# Substitutions in an antibody Fv modelled against a Xanthomonas TfoX/Sxy family protein

The starting design is an antibody Fv that sits against a largely helical face of its target, a TfoX/Sxy family protein from an unclassified Xanthomonas. Nothing here is measured in a laboratory: structures and outcomes alike come from a prediction model.

Target, possibly a single domain of the protein: MSTTKLRNIGPKSAAWLRQVGVRTQQDLEAAGAVGAFVKVKRAGFKPSLNLLYSLEGALSGCHWQG

Starting design: VH: QVQLQESGPGLVKPSETLSLTCTVSGGSISSSLTFWGWIRQPPGKGLEWIGSILNNILPSYNPSLKSRVTISVDTSKNQFSLKMNSMTAADTAVYYCARVNPKRRSPGSSKFYILFDYWGQGTLVTVSS VL: QSALTQPPSVSGAPGQRVAISCTGSSADIVISYGVHWYQQLPRTAPKLLIYGNNKRPSGVPDRFSGSQSGTSASLVITGLQPEDEADYFCQSADDTDLISVFGTGTKVTVL

Structure prediction before any mutation:
Amino acid sequence: MSTTKLRNIGPKSAAWLRQVGVRTQQDLEAAGAVGAFVKVKRAGFKPSLNLLYSLEGALSGCHWQG
Amino acid sequence: QVQLQESGPGLVKPSETLSLTCTVSGGSISSSLTFWGWIRQPPGKGLEWIGSILNNILPSYNPSLKSRVTISVDTSKNQFSLKMNSMTAADTAVYYCARVNPKRRSPGSSKFYILFDYWGQGTLVTVSS
Amino acid sequence: QSALTQPPSVSGAPGQRVAISCTGSSADIVISYGVHWYQQLPRTAPKLLIYGNNKRPSGVPDRFSGSQSGTSASLVITGLQPEDEADYFCQSADDTDLISVFGTGTKVTVL
């Protein structure tokens, strides 16, 4: 079983995601971009929409140039 | 062109629940980065944002209304809905559905403008016995 | 949540300049995220007129302009025309909690 680090996610956002159980690409695929974003919000962090767009980019396999 | 159309009853009795539906055409409601919202306007008065939602999972509600409002999405019908409990005469208003369009403040910016770029025509809801 | 404050009405003759203010009760939350303006013609839905303080969507005449400084934003209409007679609303929202706030509305009358 292999795990893949989250692509194009900055260290601050990655730290928030780890705290809610989203550590790897496989974790993100299971939660989905909106699901992972909601977990971060529910934990009391204040993520902006930029995190949501970055998570969607990480799932699509495309560059997250916006 | 994206188009939005409200539907639902024009008359609701006090204490009952309002249920409205917005049908989206000319585009998919399942767009992963677009929000869908409800705004109301009492006759002769200003606009009040009720709430917005993405993918049935990420709602945002006006704090003054949050305790009695639910917004949901039905992707199979390309629709989203508003339920508002415990209606009173003060809730008499034209209800609009709208598309919430986040726009980056500049190319590459991590900040967004949050605005309403398409609106339905509105539907009058009167709360009366 | 507090509404953004606008004057209830302004008026001008055809060809004149009118300005509409939009003032937040708190400078750091609502106004700092950019102000958007909507035109609502009689018996119609609002229509986006200006966004991000000063950007015009396609089809909006250049006689409409906007700015923001501190807790206040302004919509300016130059060369006022009879068809500009409408209600105008400002709006702002942050991109974190996604809460939107509309202004109290301004009726523009063309004399």

Binder residues are marked HC (heavy chain) or LC (light chain), and unmarked residues belong to the target. Numbering is sequential along each chain and follows no antibody scheme.

Target L49 lies among HC F35, HC P102, HC F112 and LC L98, and its backbone hydrogen-bonds to that of LC D95. Neighbouring N50 forms a hydrogen bond with HC R104 and meets HC S110 and HC F112, the latter also reaching Y53. Further along this helix, HC L33 rests against L52, Y53 and E56, while HC S32 hydrogen-bonds to E56. In CDR-H2, HC L54, HC I57 and HC L58 together cover another helix at V34, F37, V38 and K41. LC T96 meets K46 in the intervening loop.

## HC S110Q

When introduced into this binder, HC S110Q has no appreciable effect on predicted binding. Serine and glutamine at this CDR-H3 position both lie against N50, and the longer amide finds no new partner. The starting design remains the running best.

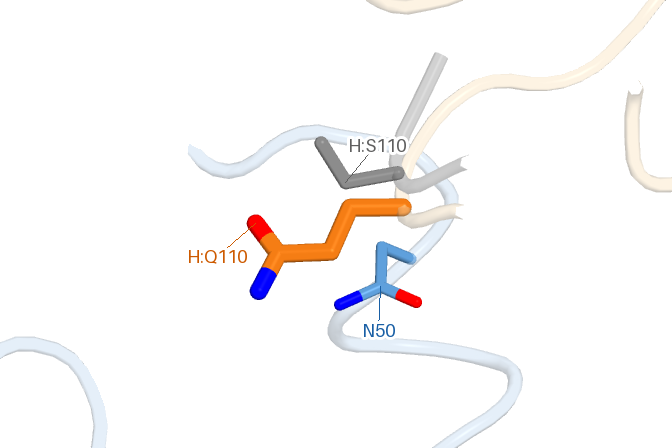
HC S110Q beside target N50, with the old side chain in gray, the new one in orange and the target in blue. Here and below, any dashes link polar atoms that lie close in one sampled model; the description keeps to bonds found in a majority of the models.

## HC L58V

Under HC L58V, predicted affinity holds steady. Leucine spans F37, V38 and K41, whereas the shorter valine keeps only K41, so full coverage of this patch appears dispensable. The running best retains leucine.

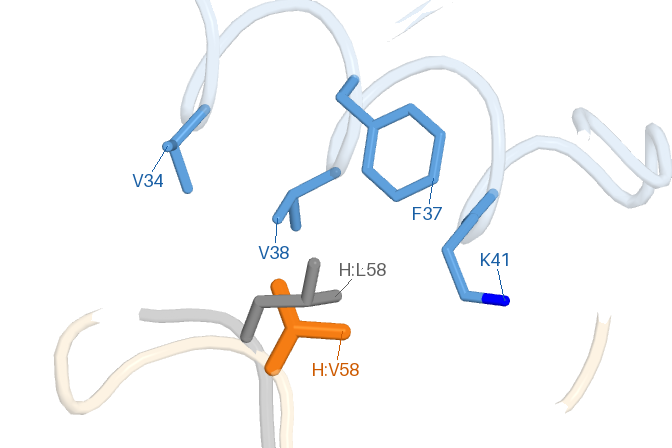
HC L58V with target V34, F37, V38 and K41.

## HC S109T + LC D95N

With HC S109T + LC D95N introduced, computed affinity stays about level. Threonine in CDR-H3 only grazes N50, as serine does. Asparagine in CDR-L3 preserves the hydrogen bond to L49, a main-chain interaction that needs no side-chain charge. Neither substitution is kept.

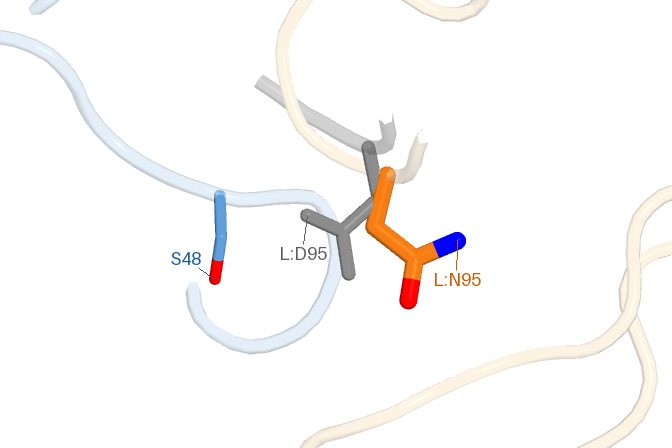
LC D95N near target S48.

## HC S109N

Incorporating HC S109N is not expected to alter affinity. Asparagine, like serine and threonine, makes only marginal contact with N50, suggesting that small polar residues are interchangeable at this edge of the interface. The running best stands.

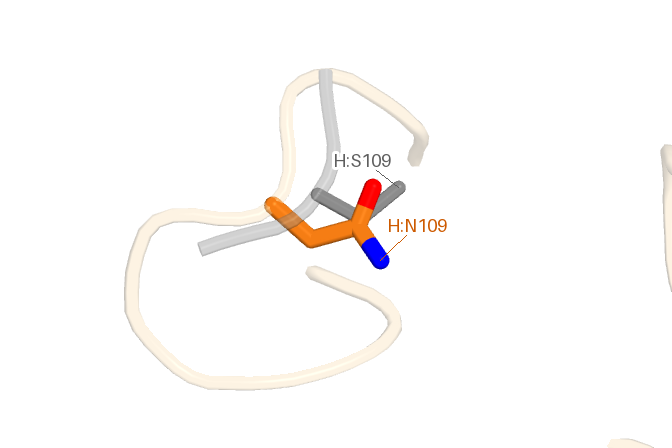
HC S109N, with no target residue close enough to be drawn.

## HC I57V + LC T96V

If the binder is given HC I57V + LC T96V, it is predicted to bind the target better. Shortening HC I57 turns close contact with V34 and V38 into a light touch on those residues and R42. LC V96 keeps K46, adds S48 and forms a backbone hydrogen bond to K41.

Valine replaces the threonine hydroxyl with a methyl group, which may let CDR-L3 settle closer to the target loop, although this candidate isolates neither substitution. Both enter the running best.

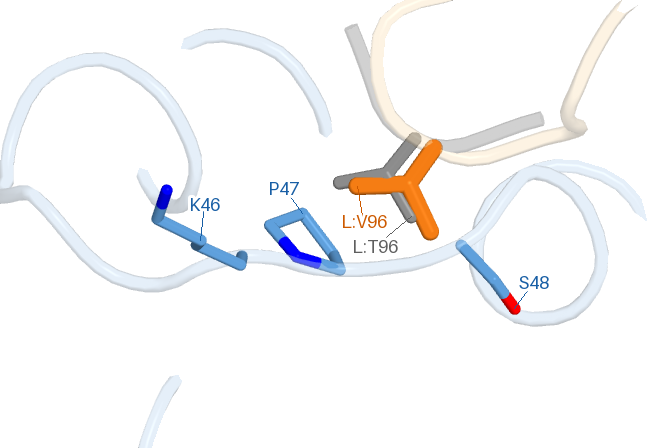
LC T96V with target K46, P47 and S48.

## HC S110H + LC D95H

The model output for HC S110H + LC D95H is impaired binding. HC H110 merely brushes N50 and S54, where serine sits firmly against N50, while LC H95 keeps the backbone bond to L49. Elsewhere, HC R104 loses its hydrogen bond to N50, and HC P102 and HC F112 leave L49 as HC I114 moves onto it. One or both imidazole rings may be displacing CDR-H3. The candidate is dropped.

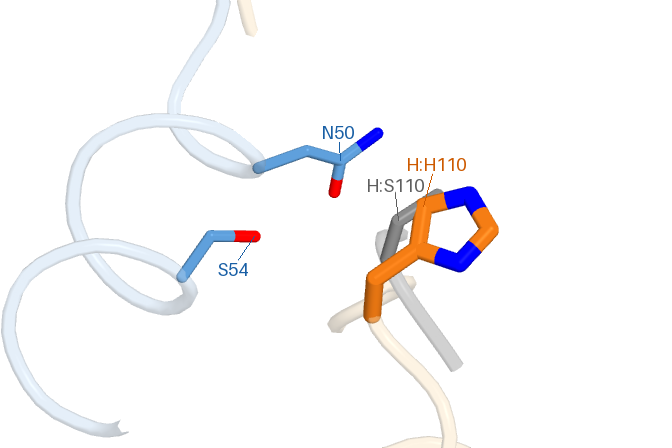
HC S110H with target N50 and S54, the old binder laid onto the new pose.

## HC S110K + LC V96L

When introduced together, HC S110K + LC V96L leave modelled binding essentially unchanged. Flexible lysine maintains the contact with N50. The larger LC L96 only skims K41, K46, P47 and S48, and the backbone bonds from LC position 96 to K41 and from LC D95 to L49 disappear. The contacts do not explain why these losses are tolerated. Neither substitution is adopted.

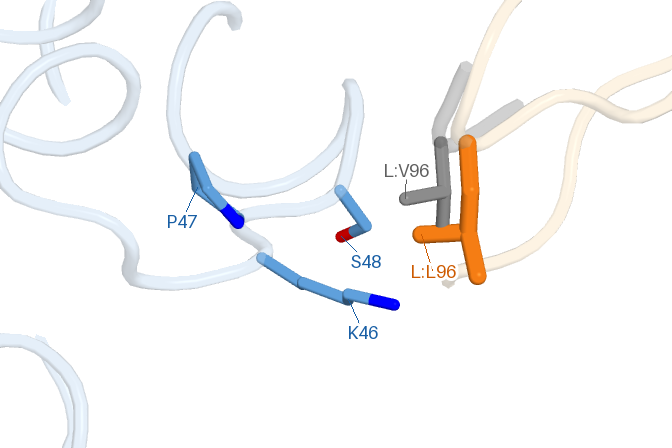
LC V96L with target K46, P47 and S48.

## HC L33F + HC R104Y

Under HC L33F + HC R104Y, predicted affinity goes down. HC F33 still meets Y53 and E56 and reaches W64, but lacks the backbone hydrogen bond to Y53 that HC L33 has in the running best. HC Y104 gives up N50 to lie against W64 and Q65, bonding to the W64 backbone.

Both aromatic rings thus engage the target's C-terminal end, apparently a poor exchange for hydrogen bonds to the helix. The pair is discarded.

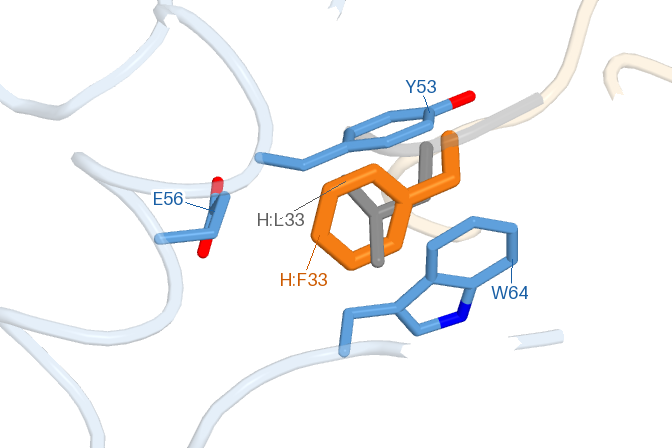
HC L33F with target Y53, E56 and W64.

## HC S32L + HC F112L

With HC S32L + HC F112L introduced, modelled affinity holds steady. HC L32 replaces the hydrogen bond to E56 with simple packing. HC L112 loses N50 but retains L49 and Y53, suggesting that an aliphatic side chain can do much of the ring's work. The running best is unchanged.

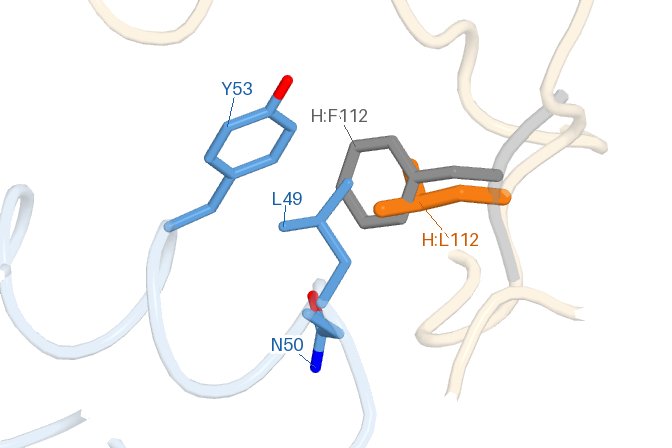
HC F112L with target L49, N50 and Y53.

## HC V57L + HC S110T

Incorporating HC V57L + HC S110T is predicted to boost affinity. HC L57 settles against V34, replacing valine's glancing contacts with V34, V38 and R42. HC T110 stays against N50 and brings an extra methyl group. A snugger fit at either site could account for the gain, and both substitutions are carried forward.

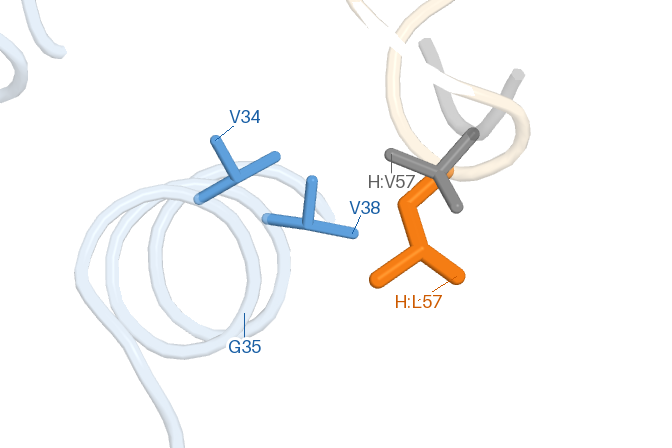
HC V57L with target V34, G35 and V38.

## HC L54N

Given HC L54N, the binder is expected to bind the target worse. Leucine makes a hydrophobic contact with V34 that the polar asparagine hardly maintains. HC N55 moves onto V34 and HC S32 regains a hydrogen bond to E56, but LC V96 loses its bond to K41 and LC L98 leaves L49. A nonpolar residue here seems to help seat both chains, and leucine stays.

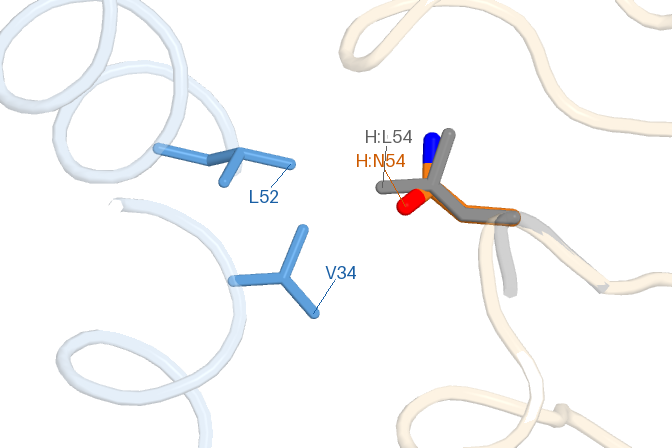
HC L54N with target V34 and L52.

## HC L33F + HC L58S

For HC L33F + HC L58S, the model indicates greatly impaired binding. HC F33 keeps Y53 and E56 but loses L52 and the backbone bond to Y53. HC S58 leaves F37 and scarcely reaches V38 and K41. LC V96 also loses its bond to K41. New interactions of HC S32 with E56, HC L54 with F37 and HC L57 with R42 do not compensate.

Because valine is tolerated at HC position 58, serine may be too small or too polar, but its effect cannot be separated from that of the phenylalanine. Neither is kept.

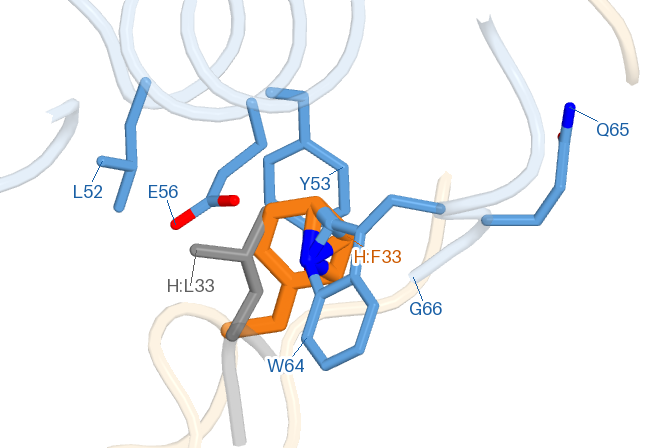
HC L33F with target L52, Y53, E56, W64, Q65 and G66.

## HC R104H + LC L98M

When introduced into the running best, HC R104H + LC L98M impair predicted binding. Histidine, shorter than arginine, loses the hydrogen bond to N50 and instead lies against G66, bonding to its backbone. Methionine preserves the contact with L49. HC N55 replaces HC L54 at V34, HC F112 gains W64, and LC V96 loses its bond to K41.

As with tyrosine at HC position 104, trading N50 for the C-terminal end is a plausible cause, though neither replacement is tested alone. The candidate is set aside.

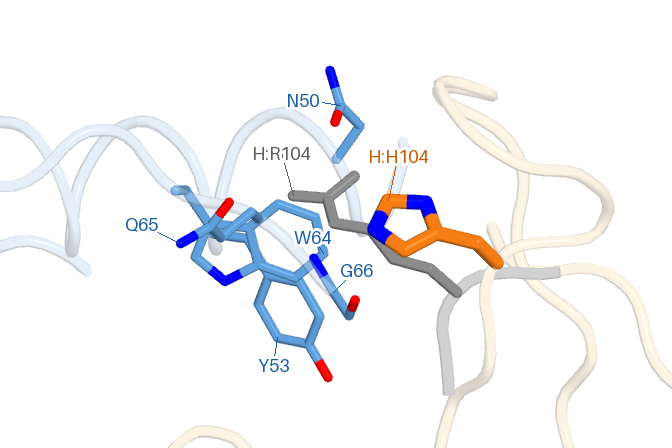
HC R104H with target N50, Y53, W64, Q65 and G66.

## HC P102N

Under HC P102N, computed affinity goes up. Proline contacts only L49, whereas asparagine lies against both L49 and Y53 and hydrogen-bonds to the latter. HC F35 also gains L52, and LC D95 closes in on L49. Unlike proline, asparagine can donate hydrogen bonds, and its freer backbone may help CDR-H3 fit the helix. The substitution joins the running best.

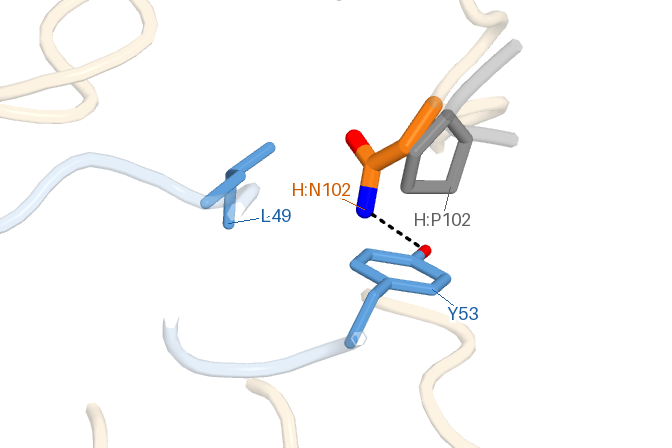
HC P102N with target L49 and Y53.

## HC L57Q + HC V100I

With HC L57Q + HC V100I introduced, predicted affinity is about the same. Glutamine rests against V34 as leucine does, perhaps through its methylene groups, so this position need not be strictly hydrophobic. HC position 100 has no lasting target contact with either side chain. The pair is not retained.

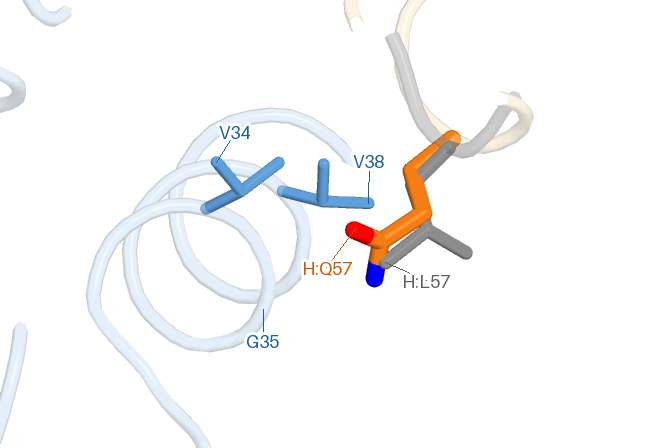
HC L57Q with target V34, G35 and V38.

## LC D28N

Incorporating LC D28N is predicted to leave affinity unaltered. Neither aspartate nor asparagine at this CDR-L1 position consistently touches the target, which probably explains why removing the charge matters little. The running best keeps aspartate.

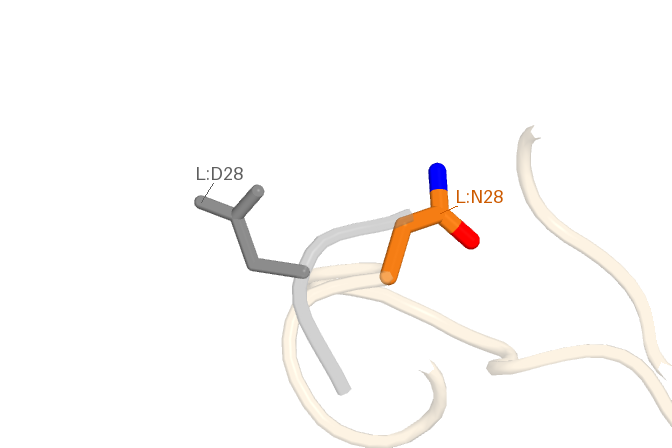
LC D28N, with the old binder laid onto the new pose and no target residue near enough to be drawn.

## HC I57L + HC P102N + HC S110T + LC T96V

The best design overall carries these four substitutions relative to the start. Its predicted binding is far better than that of the starting design, and its modelled interface is moderately confident.

Final design: VH: QVQLQESGPGLVKPSETLSLTCTVSGGSISSSLTFWGWIRQPPGKGLEWIGSILNNLLPSYNPSLKSRVTISVDTSKNQFSLKMNSMTAADTAVYYCARVNNKRRSPGSTKFYILFDYWGQGTLVTVSS VL: QSALTQPPSVSGAPGQRVAISCTGSSADIVISYGVHWYQQLPRTAPKLLIYGNNKRPSGVPDRFSGSQSGTSASLVITGLQPEDEADYFCQSADDVDLISVFGTGTKVTVL

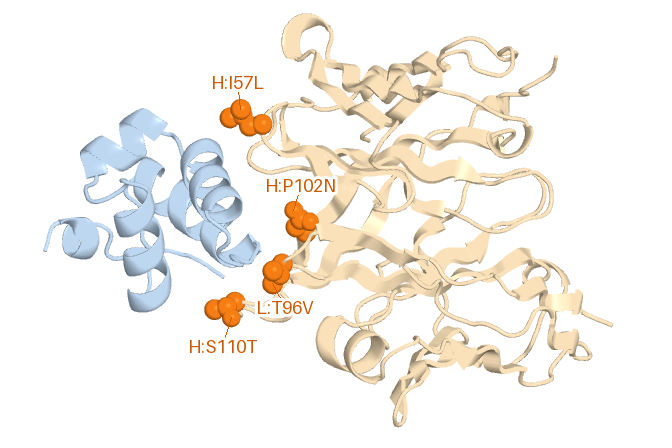
The whole final complex, with the target in pale blue, the binder in pale orange and side chains that differ from the start as orange spheres.

## What the predictions favor

The predictions favor a largely hydrophobic enclosure for L49, formed by HC F35, HC F112, HC I114 and LC L98, with a main-chain bond from LC position 95. Beside it they favor polar partners: asparagine at HC position 102 for Y53, the only gain traced to a single substitution, and apparently arginine at HC position 104 for N50.

Leucine suits HC position 33 against L52, Y53 and E56, and HC position 54 against V34. HC position 58 accepts leucine or valine, and HC position 57 leucine or glutamine. Compact, branched HC T110 and LC V96 each accompany a gain, though only as part of a pair.

The predictions argue against asparagine at HC position 54. Less certainly, because the evidence comes from pairs, they disfavor phenylalanine at HC position 33, serine at HC position 58, tyrosine or histidine at HC position 104, and HC H110 combined with LC H95. New contacts with W64 to G66 appear not to repay the loss of hydrogen bonds to N50 and Y53.